Mutations in a nanobody designed against Longispora LexA

The starting design was a 122-residue nanobody (VHH), modelled against the repressor LexA from Longispora, possibly just one domain of it.

Target sequence: MIELLTDTRREVLATIAGYTRSHGYPPSLREVAASTGLSTTTTDYHLRRLANGGYVRRDYGRSRSLVLTDLGSAVAL

Starting nanobody: QVQLQESGGGLVQAGGSLRLSCAASGSVFSIGDMGWYRQAPGKEREFVATIDIDGSTAYADSVKGRFTISRDNAKNTVYLQMNSLKPEDTAVYYCAVNLIDGGRSGFNPDYWGQGTQVTVSS

Backbone model:
């Protein structure tokens, strides 16, 4: 089964793409949460769902490791 | 561990409506996404609708505009309002949830209900 994207998760992907484009490096979890108006716990949940769906890669042991996959980039526009 | 109990299925004529309910019990504070899937005889189970903890939704194209998912977090219950039902909506409907800190097994829901039959006669 394939998870379908909700509007909130589309916004999370767009935030990652926009931040990375503007700064040349990915946002932290806290920066994504701040930009989307979500708690860090809720944001982390959405990122896990997105990672399990193949839209995002992340390394939990490294800061600023949020990278959009080709699929995630296509959704983010 | 979470237990899911669906209700509201039944037999309805084409063009009719049904409202499915699914109540979650157990470790309900851990629930993230809640959703509905369906499986017709001889077919693969397919996604119908999902609603996240913020109330944001997604629908399969085949049900958009006819089905509405909602949730009542106080009751840990998810609903599926099915309007303008068609014979091709005939299936067993399953409630499913993901935990906020659930497994790493890809896209699959963490828990499934037993299913409720919806039959739409022409």
């Amino acid at each position: 089964m394939i998870e379908l994207l909700t509007d909130t998760r589309r916004e999370v992907l767009a935030t990652i793409a926009g931040y990375t484009r503007s700064h040349g490096y990915p946002p932290s979890l806290r920066e994504v949460a701040a930009s989307t108006g979500l708690s860090t716990t809720t944001t982390d949940y959405h990122l896990r769902r997105l990672a399990n769906g193949g839209y995002v890669r992340r390394d939990y042991g490294r800061s600023r490791s949020l990278v959009l996959t080709d699929l995630g980039s296509a959704v983010a526009l | 561990q979470v237990q899911l109990q669906e209700s509201g299925g039944g037999l309805v004529q084409a063009g009719g409506s049904l409202r499915l309910s699914c109540a979650a019990s157990g470790s309900v504070f851990s629930i993230g996404d809640m959703g509905w899937y369906r499986q017709a005889p001889g077919k693969e189970r397919e996604f119908v609708a999902t609603i996240d903890i913020d109330g944001s939704t997604a629908y399969a194209d085949s049900v958009k505009g006819r089905f509405t998912i909602s949730r009542d977090n106080a009751k840990n219950t998810v609903y599926l309002q099915m309007n303008s039902l068609k014979p091709e909506d005939t299936a067993v409907y399953y409630c499913a949830v993901n935990l906020i800190d659930g497994g790493r097994s890809g896209f699959n829901p963490d828990y499934w209900g037993q299913g409720t039959q919806v039959t739409v006669s022409s």

All structures and outcomes here were computed rather than measured, with each effect read from a comparison of predicted interfaces. Residues are numbered sequentially along each chain, not by an antibody scheme.

The nanobody sat across the target's N-terminal loop and neighbouring helices. In CDR1, D33 formed salt bridges with target R9 and R49 and hydrogen-bonded to Y45. CDR2 met target L4, T6 to T8, T42 and H46, while framework F47 rested on L4. CDR3 reached target M1, Y45, R48, R49 and G53. Each mutant was made from the best design so far, called the template, and compared with it.

Mutant 1. D52K replaced a CDR2 aspartate that hydrogen-bonded to target T6 and lay against H46, and N108T changed a CDR3 residue with no steady contact. The pair scored below the template. No reliable pose emerged. The long, positive lysine was the likelier culprit, since it displaced a working contact, but neither mutation was tested alone.

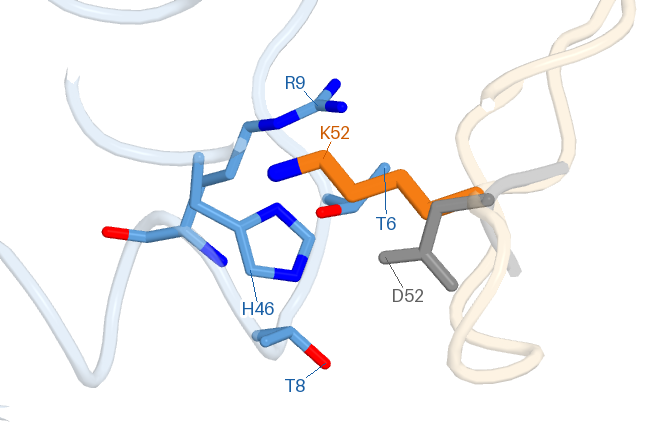
D52K near target T6, T8, R9 and H46, with the mutant laid onto the template's pose; the old side chain is gray, the new one orange and the target's residues blue. The close-ups each come from a single predicted structure, whose polar contacts are dashed; the text goes by what most predictions agree on, which may be fewer bonds.

Mutant 2. D33Q put a neutral amide in place of the CDR1 carboxylate that bridged target R9 and R49 and bonded to Y45. It scored below the template, and its placement was uncertain. Glutamine can hydrogen-bond but cannot form salt bridges, so the two arginines probably needed the negative charge.

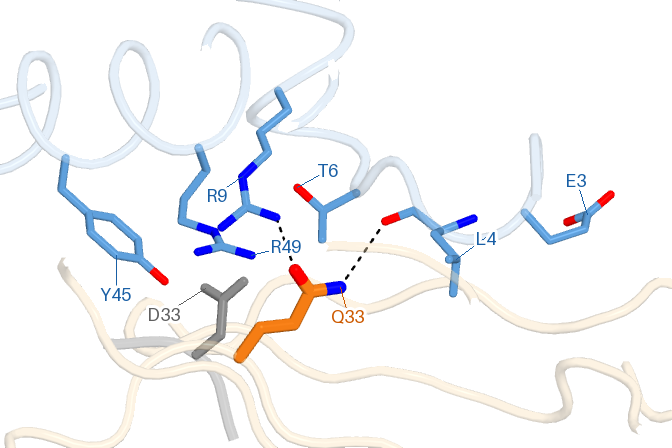
D33Q among target E3, L4, T6, R9, Y45 and R49.

Mutant 3. S56D was combined with I100L. In CDR2, S56 had hydrogen-bonded to the backbone of target D7 and T8, while in CDR3, I100 lay on Y45 and bonded to R48 through its backbone. The result came in below the template, without a dependable pose. Either the short acid near target D7 or the reshaped hydrophobic side chain could have been responsible.

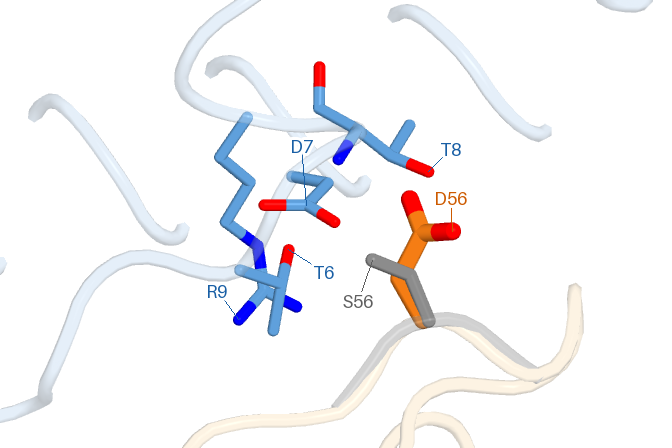
S56D near target T6, D7, T8 and R9, with the mutant laid onto the template's pose.

Mutant 4. D33G removed the side chain bridging target R9 and R49, and N98D made an acid of the CDR3 asparagine that hydrogen-bonded to R49. Together they scored below the template. The nanobody could not be placed with confidence, which suggested that a charge at 98 was no substitute for the one at 33.

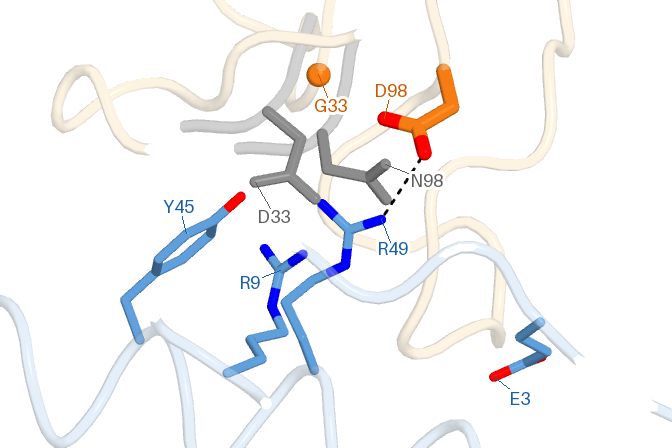
D33G and N98D with target E3, R9, Y45 and R49.

Mutant 5. G103T and F107R both altered CDR3, where G103 had grazed target N52 and F107 had rested on M1 and G53. This mutant scored above the template and replaced it. T103 still only brushed N52, and R107 made slight contact with M1 and L4. However, the backbones of binder G102 and R104 gained hydrogen bonds to target N52 and R49, respectively. The benefit probably came from a better-seated loop, though it could not be assigned to either mutation.

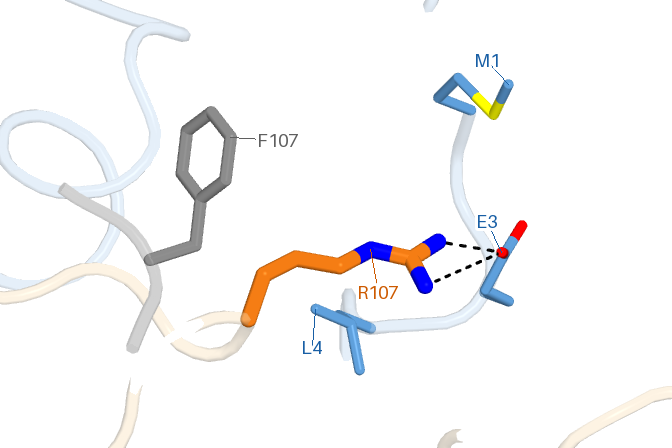
F107R near target M1, E3 and L4, with the old binder laid onto the new pose.

Mutant 6. D33F and D52I exchanged two aspartates for hydrophobic residues. The first had engaged target R9, R49 and Y45, and the second T6 and H46. The score fell far below the template's, and no trustworthy pose remained. Neither new side chain could form a salt bridge or hydrogen bond, which likely left polar target groups without partners.

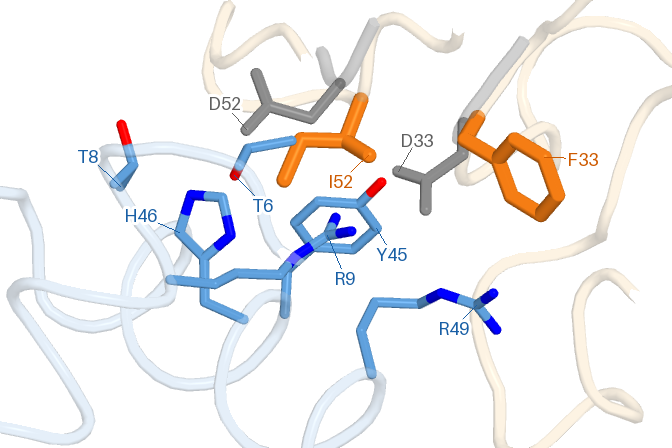
D52I and D33F near target T6, T8, R9, Y45, H46 and R49, with the mutant laid onto the template's pose.

Mutant 7. S56E lengthened and charged the serine that bonded to the backbone of target D7 and T8 and to the T8 side chain. It scored below the template. The pose was too uncertain to show why glutamate did poorly in this background.

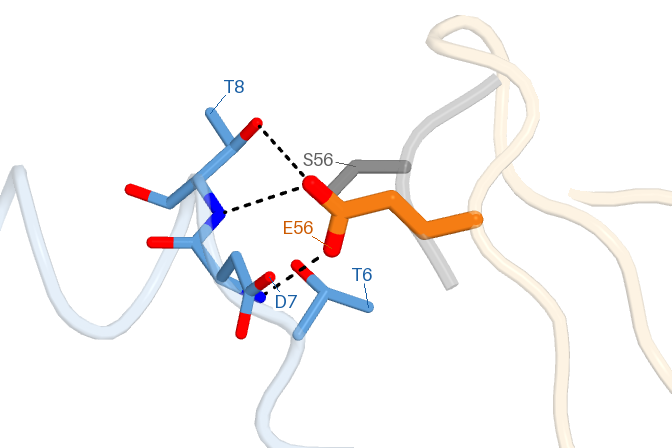
S56E beside target T6, D7 and T8.

Mutant 8. D33Q and D52Q neutralized the aspartate facing target R9, R49 and Y45 and the one facing T6 and H46. The double mutant landed far below the template, with no settled placement. Staying polar was evidently not enough. The drop exceeded that of D33Q alone, hinting at a role for binder D52, although the templates differed.

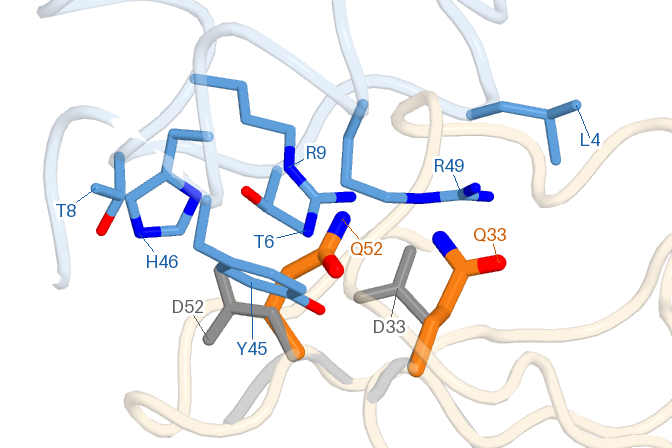
D52Q and D33Q near target L4, T6, T8, R9, Y45, H46 and R49, with the mutant laid onto the template's pose.

Mutant 9. S56D, this time alone, replaced the serine hydrogen-bonded to target D7 and T8. It scored below the template and gave no credible pose. Aspartate may have been unable to reproduce the serine's bonding geometry, and it could account for the result of mutant 3 without any effect from I100L.

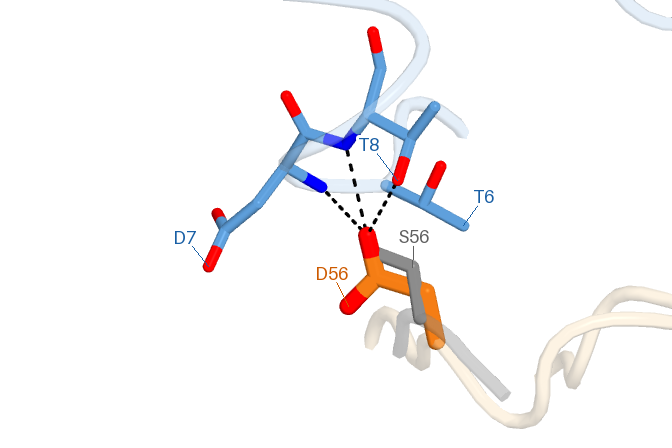
S56D beside target T6, D7 and T8.

Mutant 10. G106R added a long, positive side chain to a CDR3 glycine that skimmed target L4 and R49. The mutant fell below the template. R106 hydrogen-bonded to the L4 backbone but came close to target R9, while binder A58 lost contact with L4 and N98 lost its hydrogen bond to R49. Repulsion from this positive patch probably outweighed the new bond.

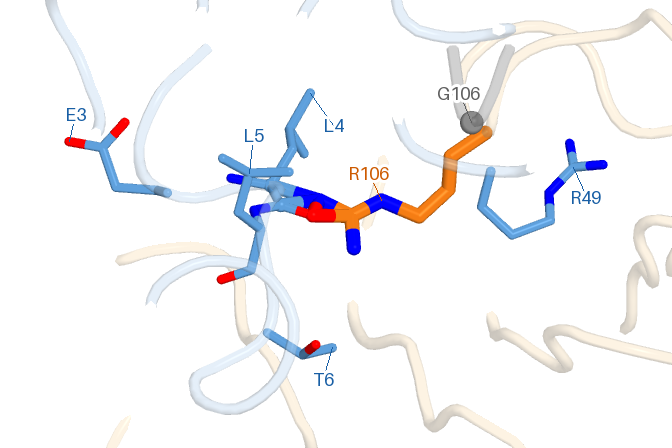
G106R among target E3, L4, L5, T6 and R49.

Mutant 11. D54I substituted isoleucine for a CDR2 aspartate that hydrogen-bonded to target T8 and H46. It scored far below the template. The predicted pose became unreliable, plausibly because a branched, nonpolar side chain had been set against two polar residues it could not bond with.

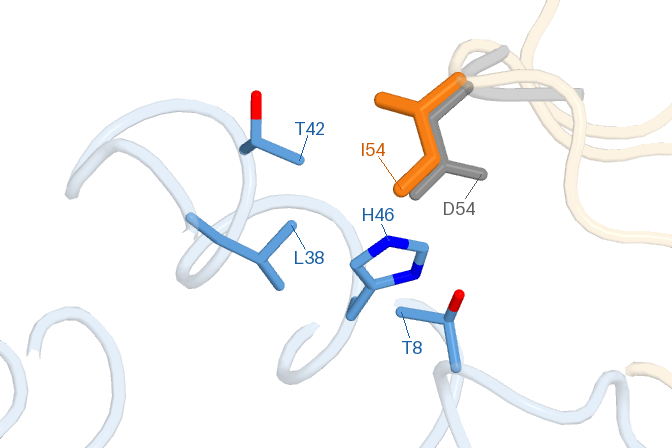
D54I near target T8, L38, T42 and H46.

Mutant 12. T57I changed a CDR2 threonine that only lightly touched target T6 and D7. The score came out below the template's. I57 remained just as peripheral. Elsewhere, binder Y37 met target M1, but D33 came near the like-charged target E3 and G102 lost its bond to N52. The cost seemed indirect, as the contacts at 57 did not explain it.

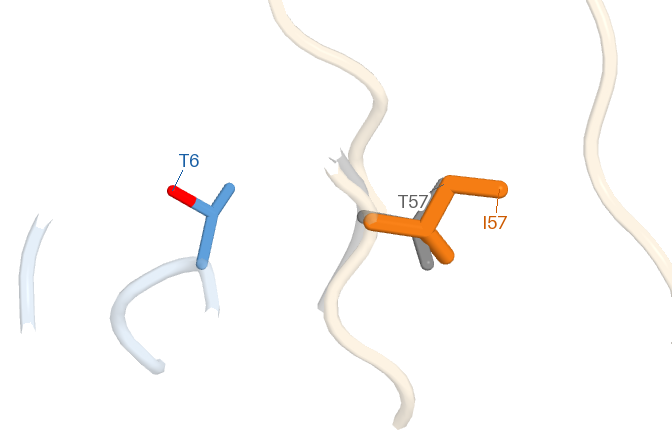
T57I beside target T6.

Mutant 13. G106D placed an acid at the glycine that lightly contacted target L4 and R49. It scored above the template and was carried forward. D106 settled against L4 and formed a salt bridge with R49. Set beside the arginine of mutant 10, this suggested that the sign of the charge mattered at this position.

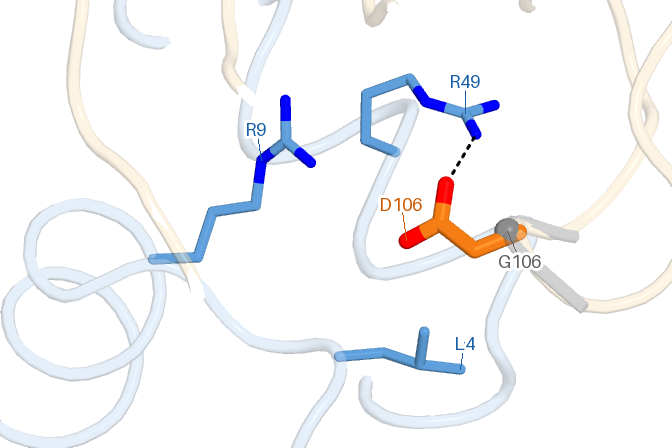
G106D with target L4, R9 and R49.

Mutant 14. I53E introduced a charge at the CDR2 isoleucine that now lay against target Y45. This one scored below the template. E53 hydrogen-bonded to target H46, but the pose shifted, with binder D54 losing its own bond to H46, D33 its salt bridge to R49, and N98 its contact with R49. New contacts from binder T50 to target L4 and from N108 to E3 apparently did not compensate.

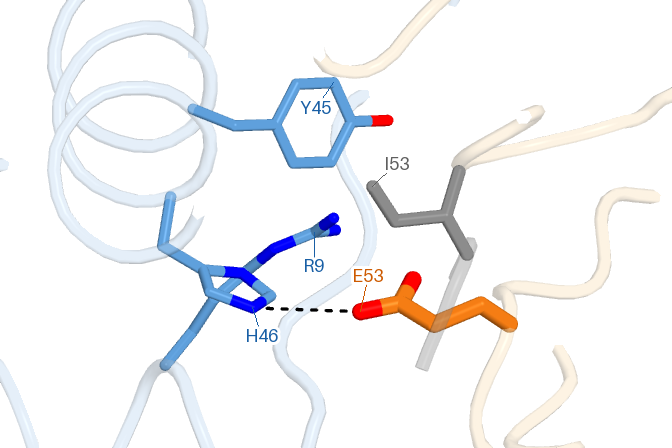
I53E near target R9, Y45 and H46.

Mutant 15. D33Y put an aromatic ring at the site facing target R9, R49 and Y45, while S56N replaced the serine bonded to D7 and T8. The pair scored far below the template, and no convincing pose was found. Loss of the D33 salt bridges was a likely cause, leaving the effect of N56 unknown.

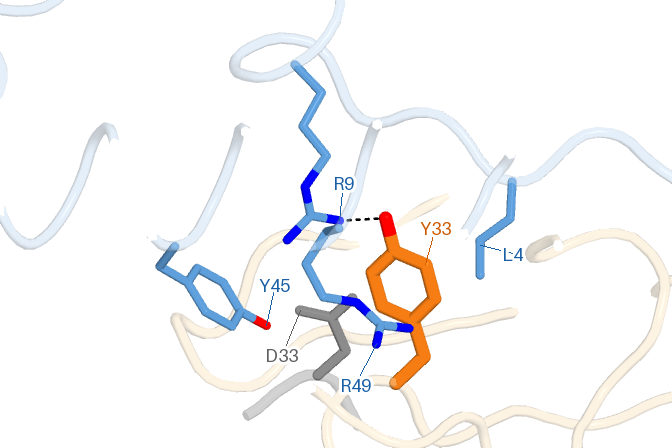
D33Y near target L4, R9, Y45 and R49.

Mutant 16. S56E again replaced the serine bonded to target D7 and T8, on a template that now carried D106. It scored far above that template and took its place. E56 kept the hydrogen bonds and added packing against target T6 and T8, despite the nearby charge of D7. Binder R107 gained a backbone hydrogen bond to target E3, which also lay close to the like-charged D106. Binder D52 lost its bond to T6, and both D52 and D54 loosened from H46. Only G106D distinguished this mutant from mutant 7, so the extra salt bridge may have steadied a pose in which glutamate's reach became useful.

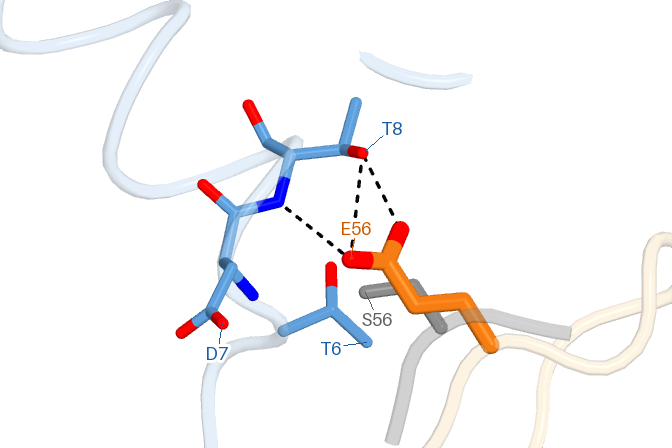
S56E with target T6, D7 and T8.

Mutant 17. N98E put a longer, acidic side chain at the CDR3 position resting on target R49. The score dropped far below the template's. E98 did form a salt bridge with R49, but the pose moved. Binder T50 gained contact with target L4, while F47, E56 and A58 lost their packing on E3, T8 and T6, respectively. With D33 and D106 already on R49, a third acid perhaps fitted only by displacing the rest of the interface.

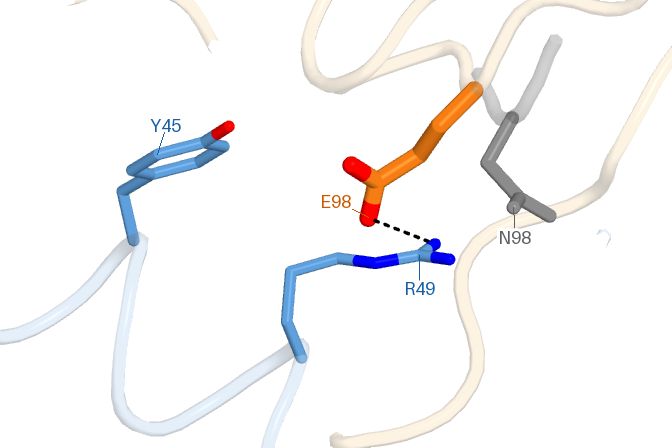
N98E near target Y45 and R49.

Mutant 18. T103S trimmed the threonine that brushed target N52, and D106G removed the aspartate that bridged R49 and lay against E3. They scored far below the template. In a shifted pose, S103 grazed target R48 and R49, and the G106 backbone bonded to N52. Binder Y37 and N98 found the target's N-terminus, but D33 lost its bridge to R49, and F47 and A58 came away from E3 and T6. Given mutants 7 and 16, losing D106 was the probable cause, though T103S may have contributed.

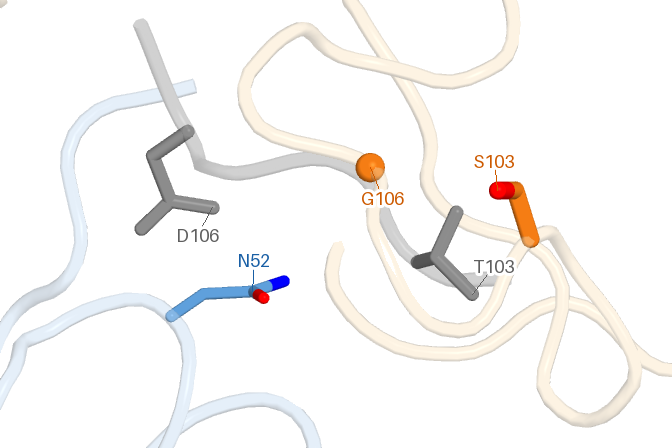
D106G and T103S near target N52, with the old binder laid onto the new pose.

The best design overall was mutant 16, carrying S56E, G103T, G106D and F107R. It scored far above the starting design and had a confidently predicted interface, in which binder R107 also formed a salt bridge with target E3.

Final nanobody: QVQLQESGGGLVQAGGSLRLSCAASGSVFSIGDMGWYRQAPGKEREFVATIDIDGETAYADSVKGRFTISRDNAKNTVYLQMNSLKPEDTAVYYCAVNLIDGTRSDRNPDYWGQGTQVTVSS

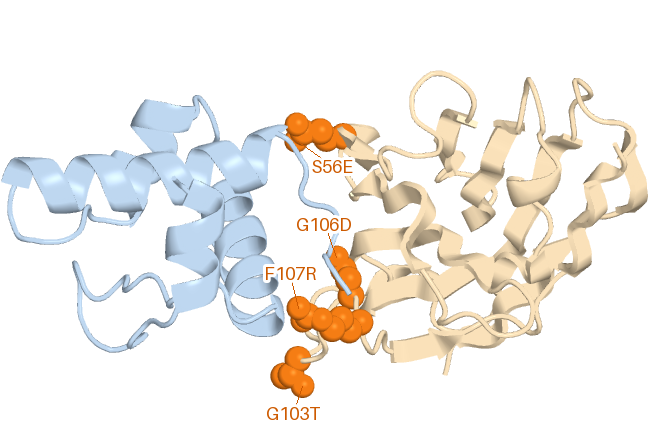
The whole final complex, with the target pale blue, the binder pale orange and the side chains that differ from the start as orange spheres.

Against this target, the predictions favored short acids facing the basic patch: aspartate at binder position 33 for target R9 and R49, and another at 106 for R49. They favored glutamate at 56 against target T6 to T8, but only with D106 present. Binder F47 and A58 covered the target's N-terminal loop, R107 paired with its E3, and I100 lay on Y45. CDR3 backbone bonds to target R48, R49 and N52, made with T103 and R107 in place, completed the interface.

The predictions disfavored removing the charge at 33, arginine at 106, aspartate at 56, and isoleucine at 54 or 57. Every mutant that replaced binder D52 also scored lower, although that change was never made alone. Extra acid was no general remedy, since glutamate at 53 or 98 made an attractive new contact while shifting the pose and costing others. New contacts were favored when the core around target R9, Y45 and R49 and the hold on the N-terminal loop were both preserved.